The binder covers a stretch of a Nudix hydrolase domain-containing protein from the Parcubacteria group, running from the target's N-terminal helix across the face of several strands to the neighbouring loops. Hydrophobic side chains lie among many charged ones here, lysines especially. The binder is a 69-residue minibinder that approaches this surface with an N-terminal loop and two helices.

Target sequence: MKYEYLKFKNDMKKTKKTIGLIIIFKDKEKCFTAALQMRGGFNTEKNKPETYKNASQLTVHGGINKKENEIEALLRETKEELGAKFAKIIELNKNKLIEVNRIKNDKISVVNFGLILTKIDLDKIKINKQTGGSLRLISKNEIRNIRELKPSEKTNGIADKNEIVMFSDDIEAVKLAFEKLTK

Starting binder sequence: EIPLGGYQDDIEELDRENGRELVRFFRGLAAAARRGEISREDARRRLADFEAEFNRLSPRTRRRVLREI

Folding the sequences together gives this model.
């Protein structure tokens, strides 16, 4: 009985812990470029239509499960979203991950990591196609053209595929990743 | 304050998880009280904790919890 009550108090944690990943690569023209995800039309993790279709988000995002550390969660989410071959590349390079930023409020705790990879490494990405998601490549010079997606926009709002739209915290994380990884 | 619109799904998931935990907690509390395994003072304290966490849930999740308890 007392064990169940203590478990309840522990299980009612107020904060969901999450991780994010920003992959930067240097293309053949030596421009630093972020490889981010563009949201598809269906959320396979939640088995429902995706909110903010066509909005861009970080390369990987997901929750940290009980009994996982941050890196374990990052590798699991990378495997789920981008395939086992790419997750192996991240694992082999885990000592090169940097912490880009860490955001916390009453409900969400986020740690975002950054990593520089090669274009050949990115060829191993296999996006989970259940959602119709895709990669969005954003060069360092294009960051200033990103439109901020405001919370007041429609829940199922459809961003123009040709317009780069992101939430402000993702924009800031991408800017910091470029700053920290590409002097 | 940084807007967290990209985390709306995570916030909703946390809300649903907490709702499920509250249902389990209430059912366990009711069963323990029926068996006489907790004092009236303990039951009161635990019910107050339930109420505090219930009031933090979204309206939709609060309705679901009420249906299940």
């Amino acid at each position: 009985m007392k064990y169940e009550y203590l478990k309840f108090k522990n299980d009612m944690k107020k904060t969901k812990k999450t991780i994010g990943l920003i992959i930067i690569f240097k293309d053949k023209e030596k421009c630093f470029t972020a490889a981010l995800q563009m949201r598809g039309g269906f959320n396979t993790e939640k088995n429902k239509p995706e909110t903010y279709k066509n909005a861009s988000q970080l390369t990987v995002h997901g929750g940290i499960n009980k009994k996982e550390n941050e890196i374990e969660a990052l590798l699991r989410e990378t495997k789920e979203e981008l395939g086992a071959k790419f997750a192996k590349i991240i694992e082999l390079n885990k000592n090169k991950l940097i912490e880009v930023n860490r955001i916390k409020n009453d409900k969400i705790s986020v740690v975002n990591f950054g990593l520089i990879l090669t274009k050949i490494d990115l060829d191993k990405i296999k996006i989970n196609k259940q959602t119709g998601g895709s990669l969005r490549l954003i060069s360092k010079n294009e960051i200033r053209n990103i439109r901020e997606l405001k919370p007041s926009e429609k829940t199922n709002g459809i961003a123009d595929k040709n317009e780069i739209v992101m939430f402000s915290d993702d924009i800031e994380a991408v800017k910091l990743a470029f700053e920290k990884l590409t002097k | 304050e940084i807007p967290l619109g990209g985390y709306q799904d995570d916030i909703e998931e946390l809300d649903r998880e907490n709702g499920r935990e509250l249902v389990r907690f209430f059912r366990g509390l009711a069963a323990a009280a029926r068996r006489g395994e907790i004092s009236r003072e303990d039951a009161r304290r635990r019910l107050a904790d339930f109420e505090a966490e219930f009031n933090r849930l979204s309206p939709r999740t609060r309705r679901r919890v009420l249906r299940e308890i």

All structures and binding effects here are computed, and only experiments could confirm them. Each candidate mutates the reference, meaning the best design so far, and is compared with it. Target residues are always labelled as such; all others belong to the binder.

## Candidate 1: Y7→Q and I11→G

Y7, in the N-terminal loop, packs against target H61, I108 and V110, while I11, in helix 1, rests on target K107 and I108. Carrying Y7→Q and I11→G, the binder is predicted to interact more weakly than the reference does.

No reliable pose emerges, and both mutations are dropped. Each removes hydrophobic surface beside target I108, and glycine also tends to destabilize helices, so either could be responsible.

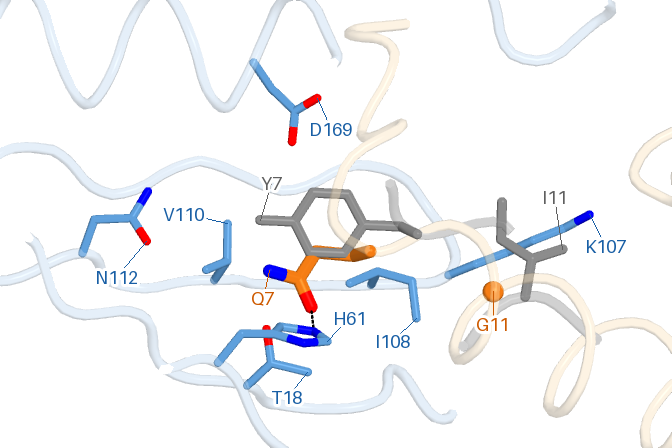
Y7→Q and I11→G near target H61, K107, I108 and V110, with old side chains in gray, new ones in orange and target residues in blue. Each close-up shows one of several predicted models, with close polar atoms joined by dashes; a bond that most other predictions lack is treated as absent in the text.

## Candidate 2: D10→S

D10, in helix 1, lies against target K16. If D10→S is introduced, binding is expected to weaken.

The pose is uncertain, but a plausible reason is that serine removes a negative charge suited to the neighbouring lysine. D10 stays.

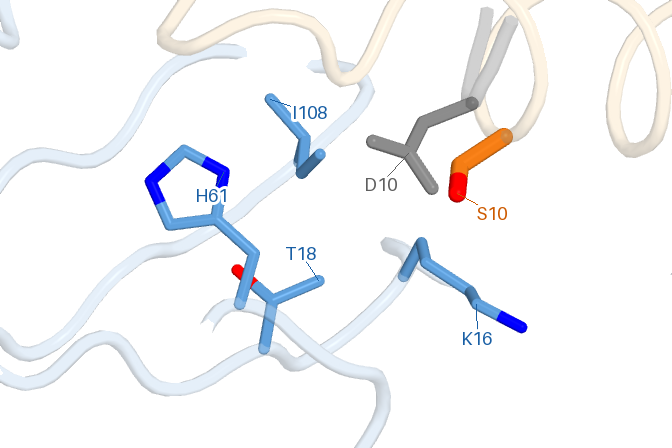
D10→S with target K16, T18, H61 and I108.

## Candidate 3: E21→Q

E21, in helix 1, sits close to target D11, another acid. The predicted outcome of E21→Q is no real change in binding.

Q21 only grazes target F8, D11 and M12. The amide removes a like-charge pairing but adds no firm contact, which may be why nothing is gained. The reference stands.

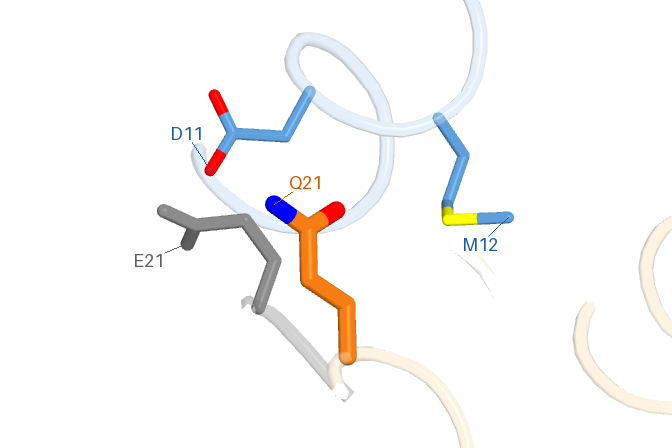
E21→Q with target D11 and M12.

## Candidate 4: I2→V

Consider I2→V, which shortens a loop residue lying against target D169. Relative to the reference, the computed affinity is neither raised nor lowered.

V2 makes no lasting contact, and L14 leaves target T15. A hydrocarbon side chain probably gains little from touching an aspartate in the first place. I2 is retained.

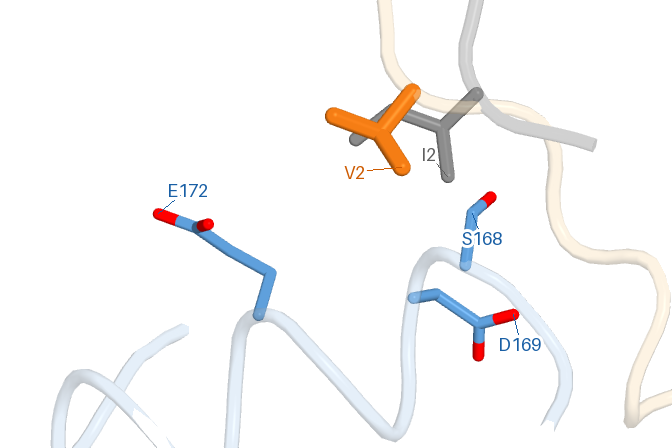
I2→V with target S168, D169 and E172.

## Candidate 5: E53→Q

E53, in helix 2, packs against target M12. Looking at E53→Q, the predicted effect on binding is neutral.

Q53 keeps that contact, as its similar shape would suggest. Elsewhere, D9 gains a hydrogen bond to target T51 and D10 a salt bridge to target K46, while E13 loses its bridge to target K16 and some packing disappears. These shifts may cancel, and the mutation is not kept.

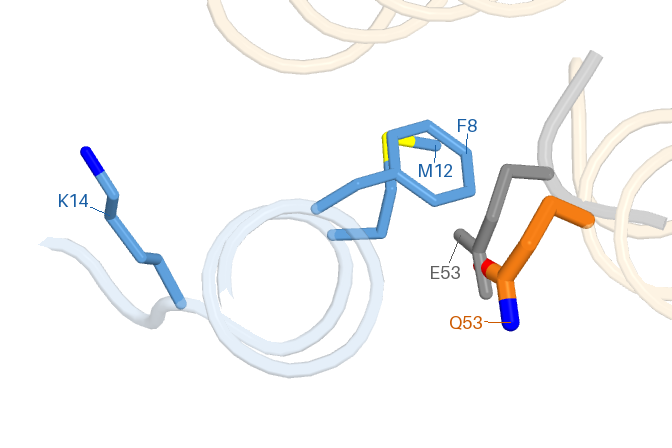
E53→Q with target F8, M12 and K14.

## Candidate 6: L4→K and G5→R

In the N-terminal loop, L4 brushes target I103, N105, I108 and D169, and G5 brushes target F167. With L4→K and G5→R, the modelled interaction is weaker than that of the reference.

The binder cannot be placed with confidence. Lysine may suit the nearby isoleucines poorly, or the loop may need glycine's small size and flexibility. Both mutations are discarded.

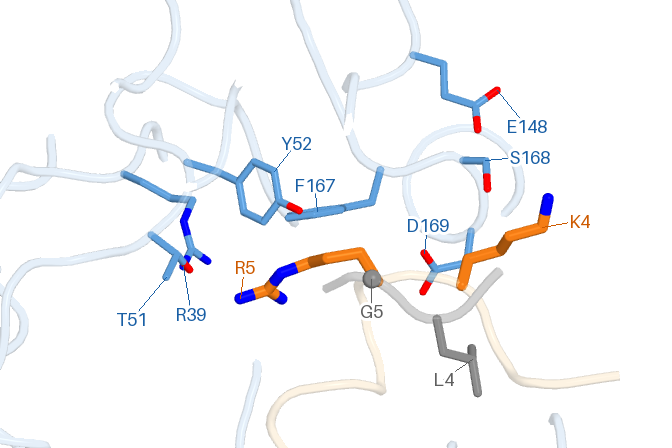
L4→K and G5→R with target R39, Y52, F167 and D169.

## Candidate 7: E53→V

E53 still lies against target M12. If E53→V is introduced, binding is expected to stay about the same.

There is no dependable pose from which to read contacts. Since glutamine and valine are both tolerated, the charge here seems dispensable in this reference. E53 remains.

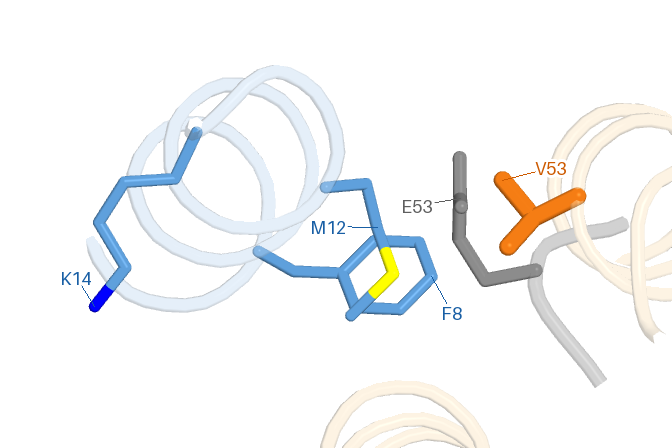
E53→V with target F8, M12 and K14.

## Candidate 8: L14→R and R16→E

In helix 1, L14 rests on target T15, and R16 is near the like-charged target K46. The computed outcome of L14→R with R16→E is little change in binding.

The pose is unresolved. Glutamate might relieve one repulsion while the new arginine creates another among the target's lysines, but this is conjecture. Neither is adopted.

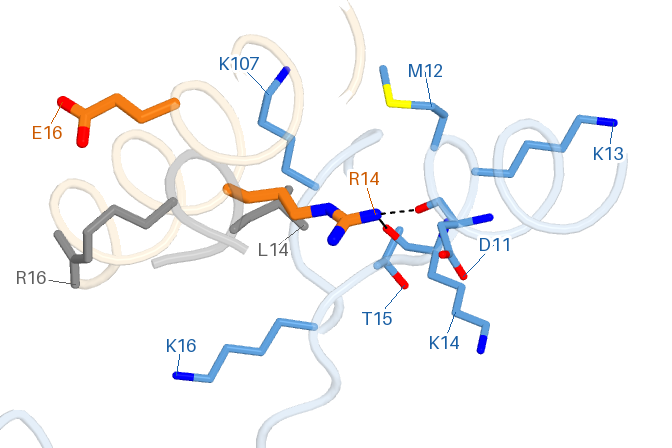
L14→R and R16→E with target K14, T15, K16 and K107.

## Candidate 9: E13→K and R35→S

Consider E13→K with R35→S, both in helix 1. E13 forms salt bridges with target K16 and K46 but is also near target E45, while R35 scarcely reaches target M1. Predicted affinity is about level with the reference.

No trustworthy pose is available to explain why reversing a bridging charge costs so little. The reference is unchanged.

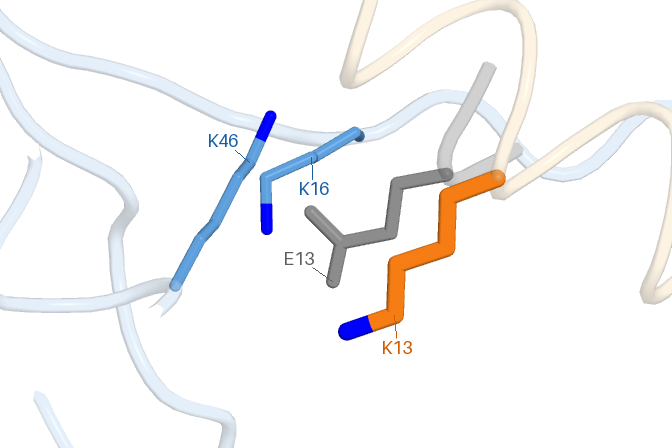
E13→K with target K16 and K46.

## Candidate 10: N18→Q and R46→Y

N18, in helix 1, packs against target M12, and R46, in helix 2, against target Y5. For N18→Q with R46→Y, the predicted verdict on binding is favorable.

Q18 keeps its packing and adds hydrogen bonds to target K107 and the backbone of target M12, presumably because its amide reaches one carbon farther. Y46 covers target M1 as well as Y5. F25, L29 and I38 also gather on target M1, although A32 leaves it. Either mutation could account for the gain, and both enter the new reference.

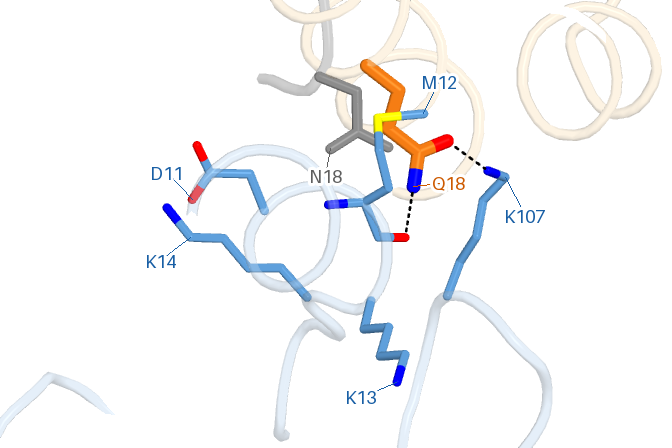
N18→Q with target D11, M12, K14 and K107.

## Candidate 11: I2→P

In this reference, loop residue I2 touches target S168, D169 and E172. Carrying I2→P, the binder forms an interaction predicted to match that of the reference.

P2 has no persistent contact, and L4 slips off target V110. As with valine, the result suggests that the isoleucine side chain contributes little. Proline is not carried forward.

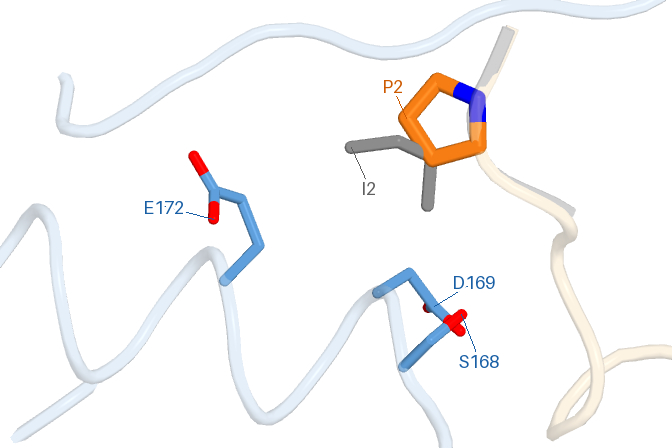
I2→P with target S168, D169 and E172.

## Candidate 12: G28→A

G28, in helix 1, makes only slight contact with target M1. If G28→A is introduced, binding is expected to improve.

The added methyl group packs against that methionine, with no other contact changing. Alanine also favors helix formation more than glycine does, so packing and helix stability may both contribute. A28 joins the reference.

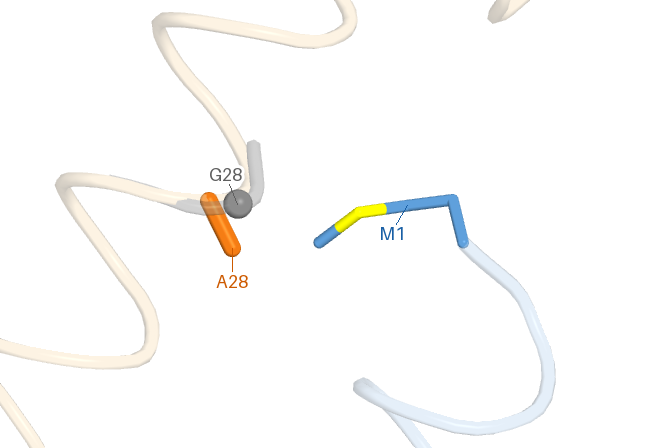
G28→A with target M1.

## Candidate 13: D15→K and I38→V

D15, in helix 1, grazes target K107, and I38, in the loop between the helices, packs against target M1. The predicted outcome of D15→K with I38→V is a large loss of binding.

V38 no longer holds target M1, and K15 puts a positive charge near target K107. Elsewhere, R16 approaches target K48, and L22 leaves target M12, though F50 gains packing on target Y5 and F8. Lost packing and added repulsion are both plausible causes. Neither mutation is kept.

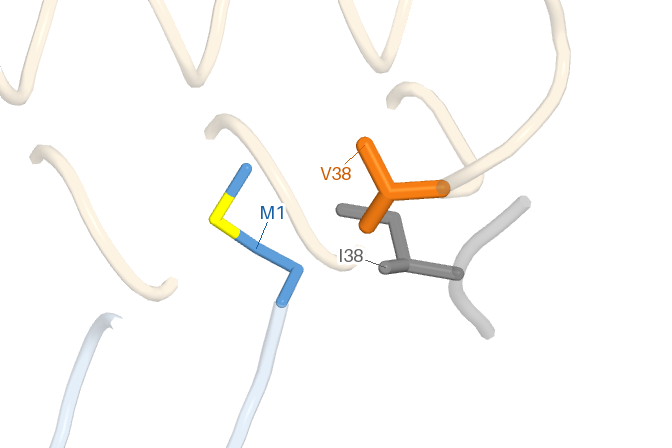
I38→V with target M1.

## Candidate 14: L22→A

Consider L22→A, which trims a helix 1 residue packed against target F8 and M12. Relative to the reference, the computed affinity is raised.

A22 has only a glancing contact with target F8, but L14 now packs against target K14 and T15, and Q18 gains a hydrogen bond to the backbone of target D11. The smaller side chain probably lets the helix settle into a better fit. This becomes the reference.

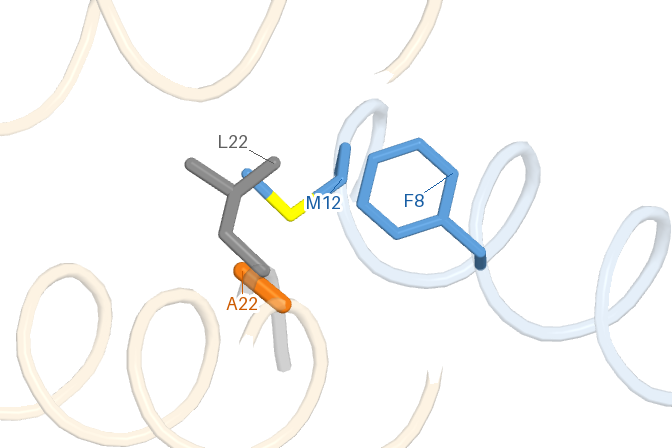
L22→A with target F8 and M12.

## Candidate 15: P3→E and Y7→R

In the N-terminal loop, P3 brushes target S168 and D169, while Y7 packs against target T18, I108 and V110. Looking at P3→E with Y7→R, the modelled effect on binding is favorable.

R7 keeps that packing and adds target H61. It also forms hydrogen bonds to target T18, N112 and the backbone of target I19, and a salt bridge to target D170. Arginine's long hydrocarbon stem and charged tip seem well suited to this mixed site.

E3 hardly touches the target, but the backbones of I2 and G6 gain hydrogen bonds to target N105 and D169, respectively, and D9 pairs with target R39. Removing proline may help the loop adjust, so R7 cannot take sole credit. Both mutations are carried forward.

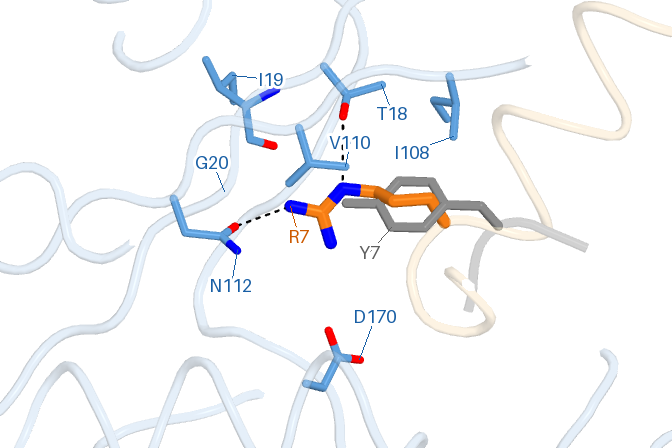
Y7→R with target T18, I19, I108, V110, N112 and D170.

## Candidate 16: E21→R and D49→G

E21, in helix 1, now forms a salt bridge with target K7 and packs against target F8 and the like-charged D11. D49, in helix 2, packs against target Y5 and hydrogen bonds to it. With E21→R and D49→G, the predicted interaction is about as strong as that of the reference.

R21 touches target D11 and M12 and hydrogen bonds to the backbone of the former, a bond that Q18 loses. G49 gives up the hold on target Y5. Gains and losses may balance, and the reference stands.

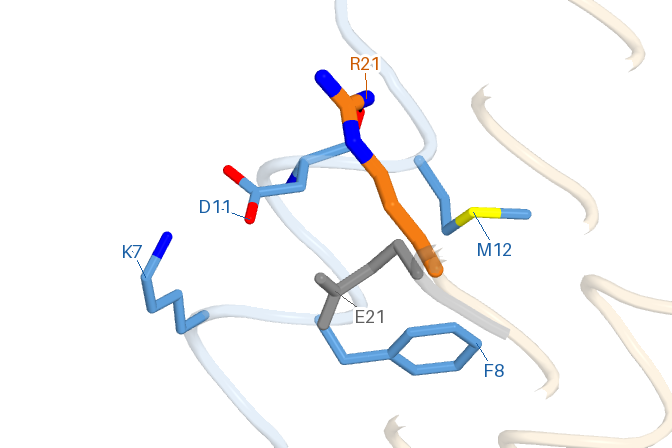
E21→R with target K7, F8, D11 and M12.

## Candidate 17: I11→T, E21→A and E37→R

In helix 1, I11 packs against target I108, and E21 lies by target K7, F8 and D11. E37, in the connecting loop, has no regular partner on the target. If I11→T, E21→A and E37→R are introduced, binding is expected to improve.

T11, branched like isoleucine, still meets target I108, and R37 stays off the target. A21 gives up the salt bridge but packs against target D11 without repulsion. R24 now pairs with that aspartate, and L4 gains target N105. Alanine may make room for R24, although the three mutations cannot be separated. All are kept.

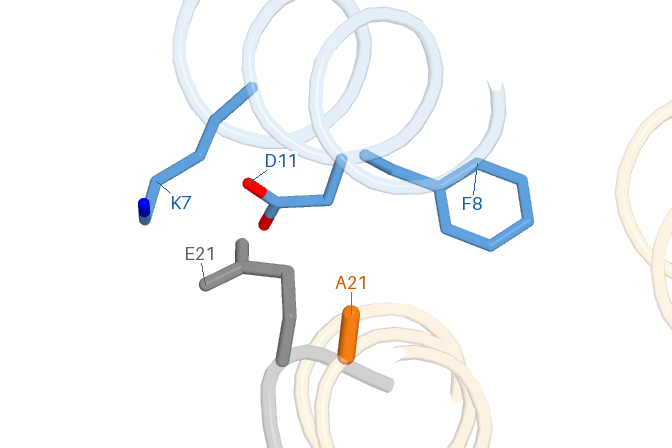
E21→A with target K7, F8 and D11.

## What the target asks of a binder

Candidate 17 is the best design overall, with a confidently modelled interface and far better predicted binding than the start. It carries P3→E, Y7→R, I11→T, N18→Q, E21→A, L22→A, G28→A, E37→R and R46→Y.

Final binder sequence: EIELGGRQDDTEELDREQGRAAVRFFRALAAAARRGRISREDARRYLADFEAEFNRLSPRTRRRVLREI

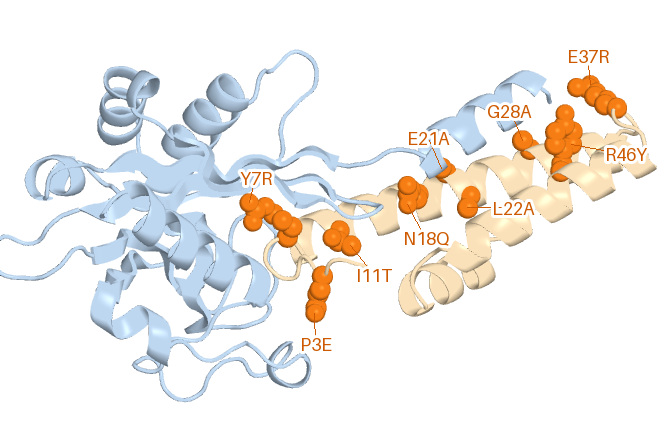
The final complex, with the target in pale blue, the binder in pale orange and side chains that differ from the start as orange spheres.

At the strands, the predictions favor hydrophobic packing joined to polar bonds. L4 and T11 cover target I108, R7 reaches target T18, N112 and D170, and the backbones of G5 and G6 bond to target D169. Acidic D9 and D10 complement target R39 and K16.

Along the target's N-terminal helix, the predictions favor hydrophobic or aromatic side chains at F25, L29, I38 and Y46 around target M1, an amide at position 18 long enough to reach the target backbone, and alanine at positions 21, 22 and 28. Size is best judged site by site, since adding a methyl at 28 and trimming leucine at 22 each improve computed binding. Positions 2 and 53 tolerate the substitutions tried.

The predictions argue against replacing the acid at position 10 with serine. They also disfavor three combinations whose individual effects remain unknown: glutamine at 7 with glycine at 11, long basic side chains at 4 and 5, and, most strongly, lysine at 15 with a shortened side chain at 38.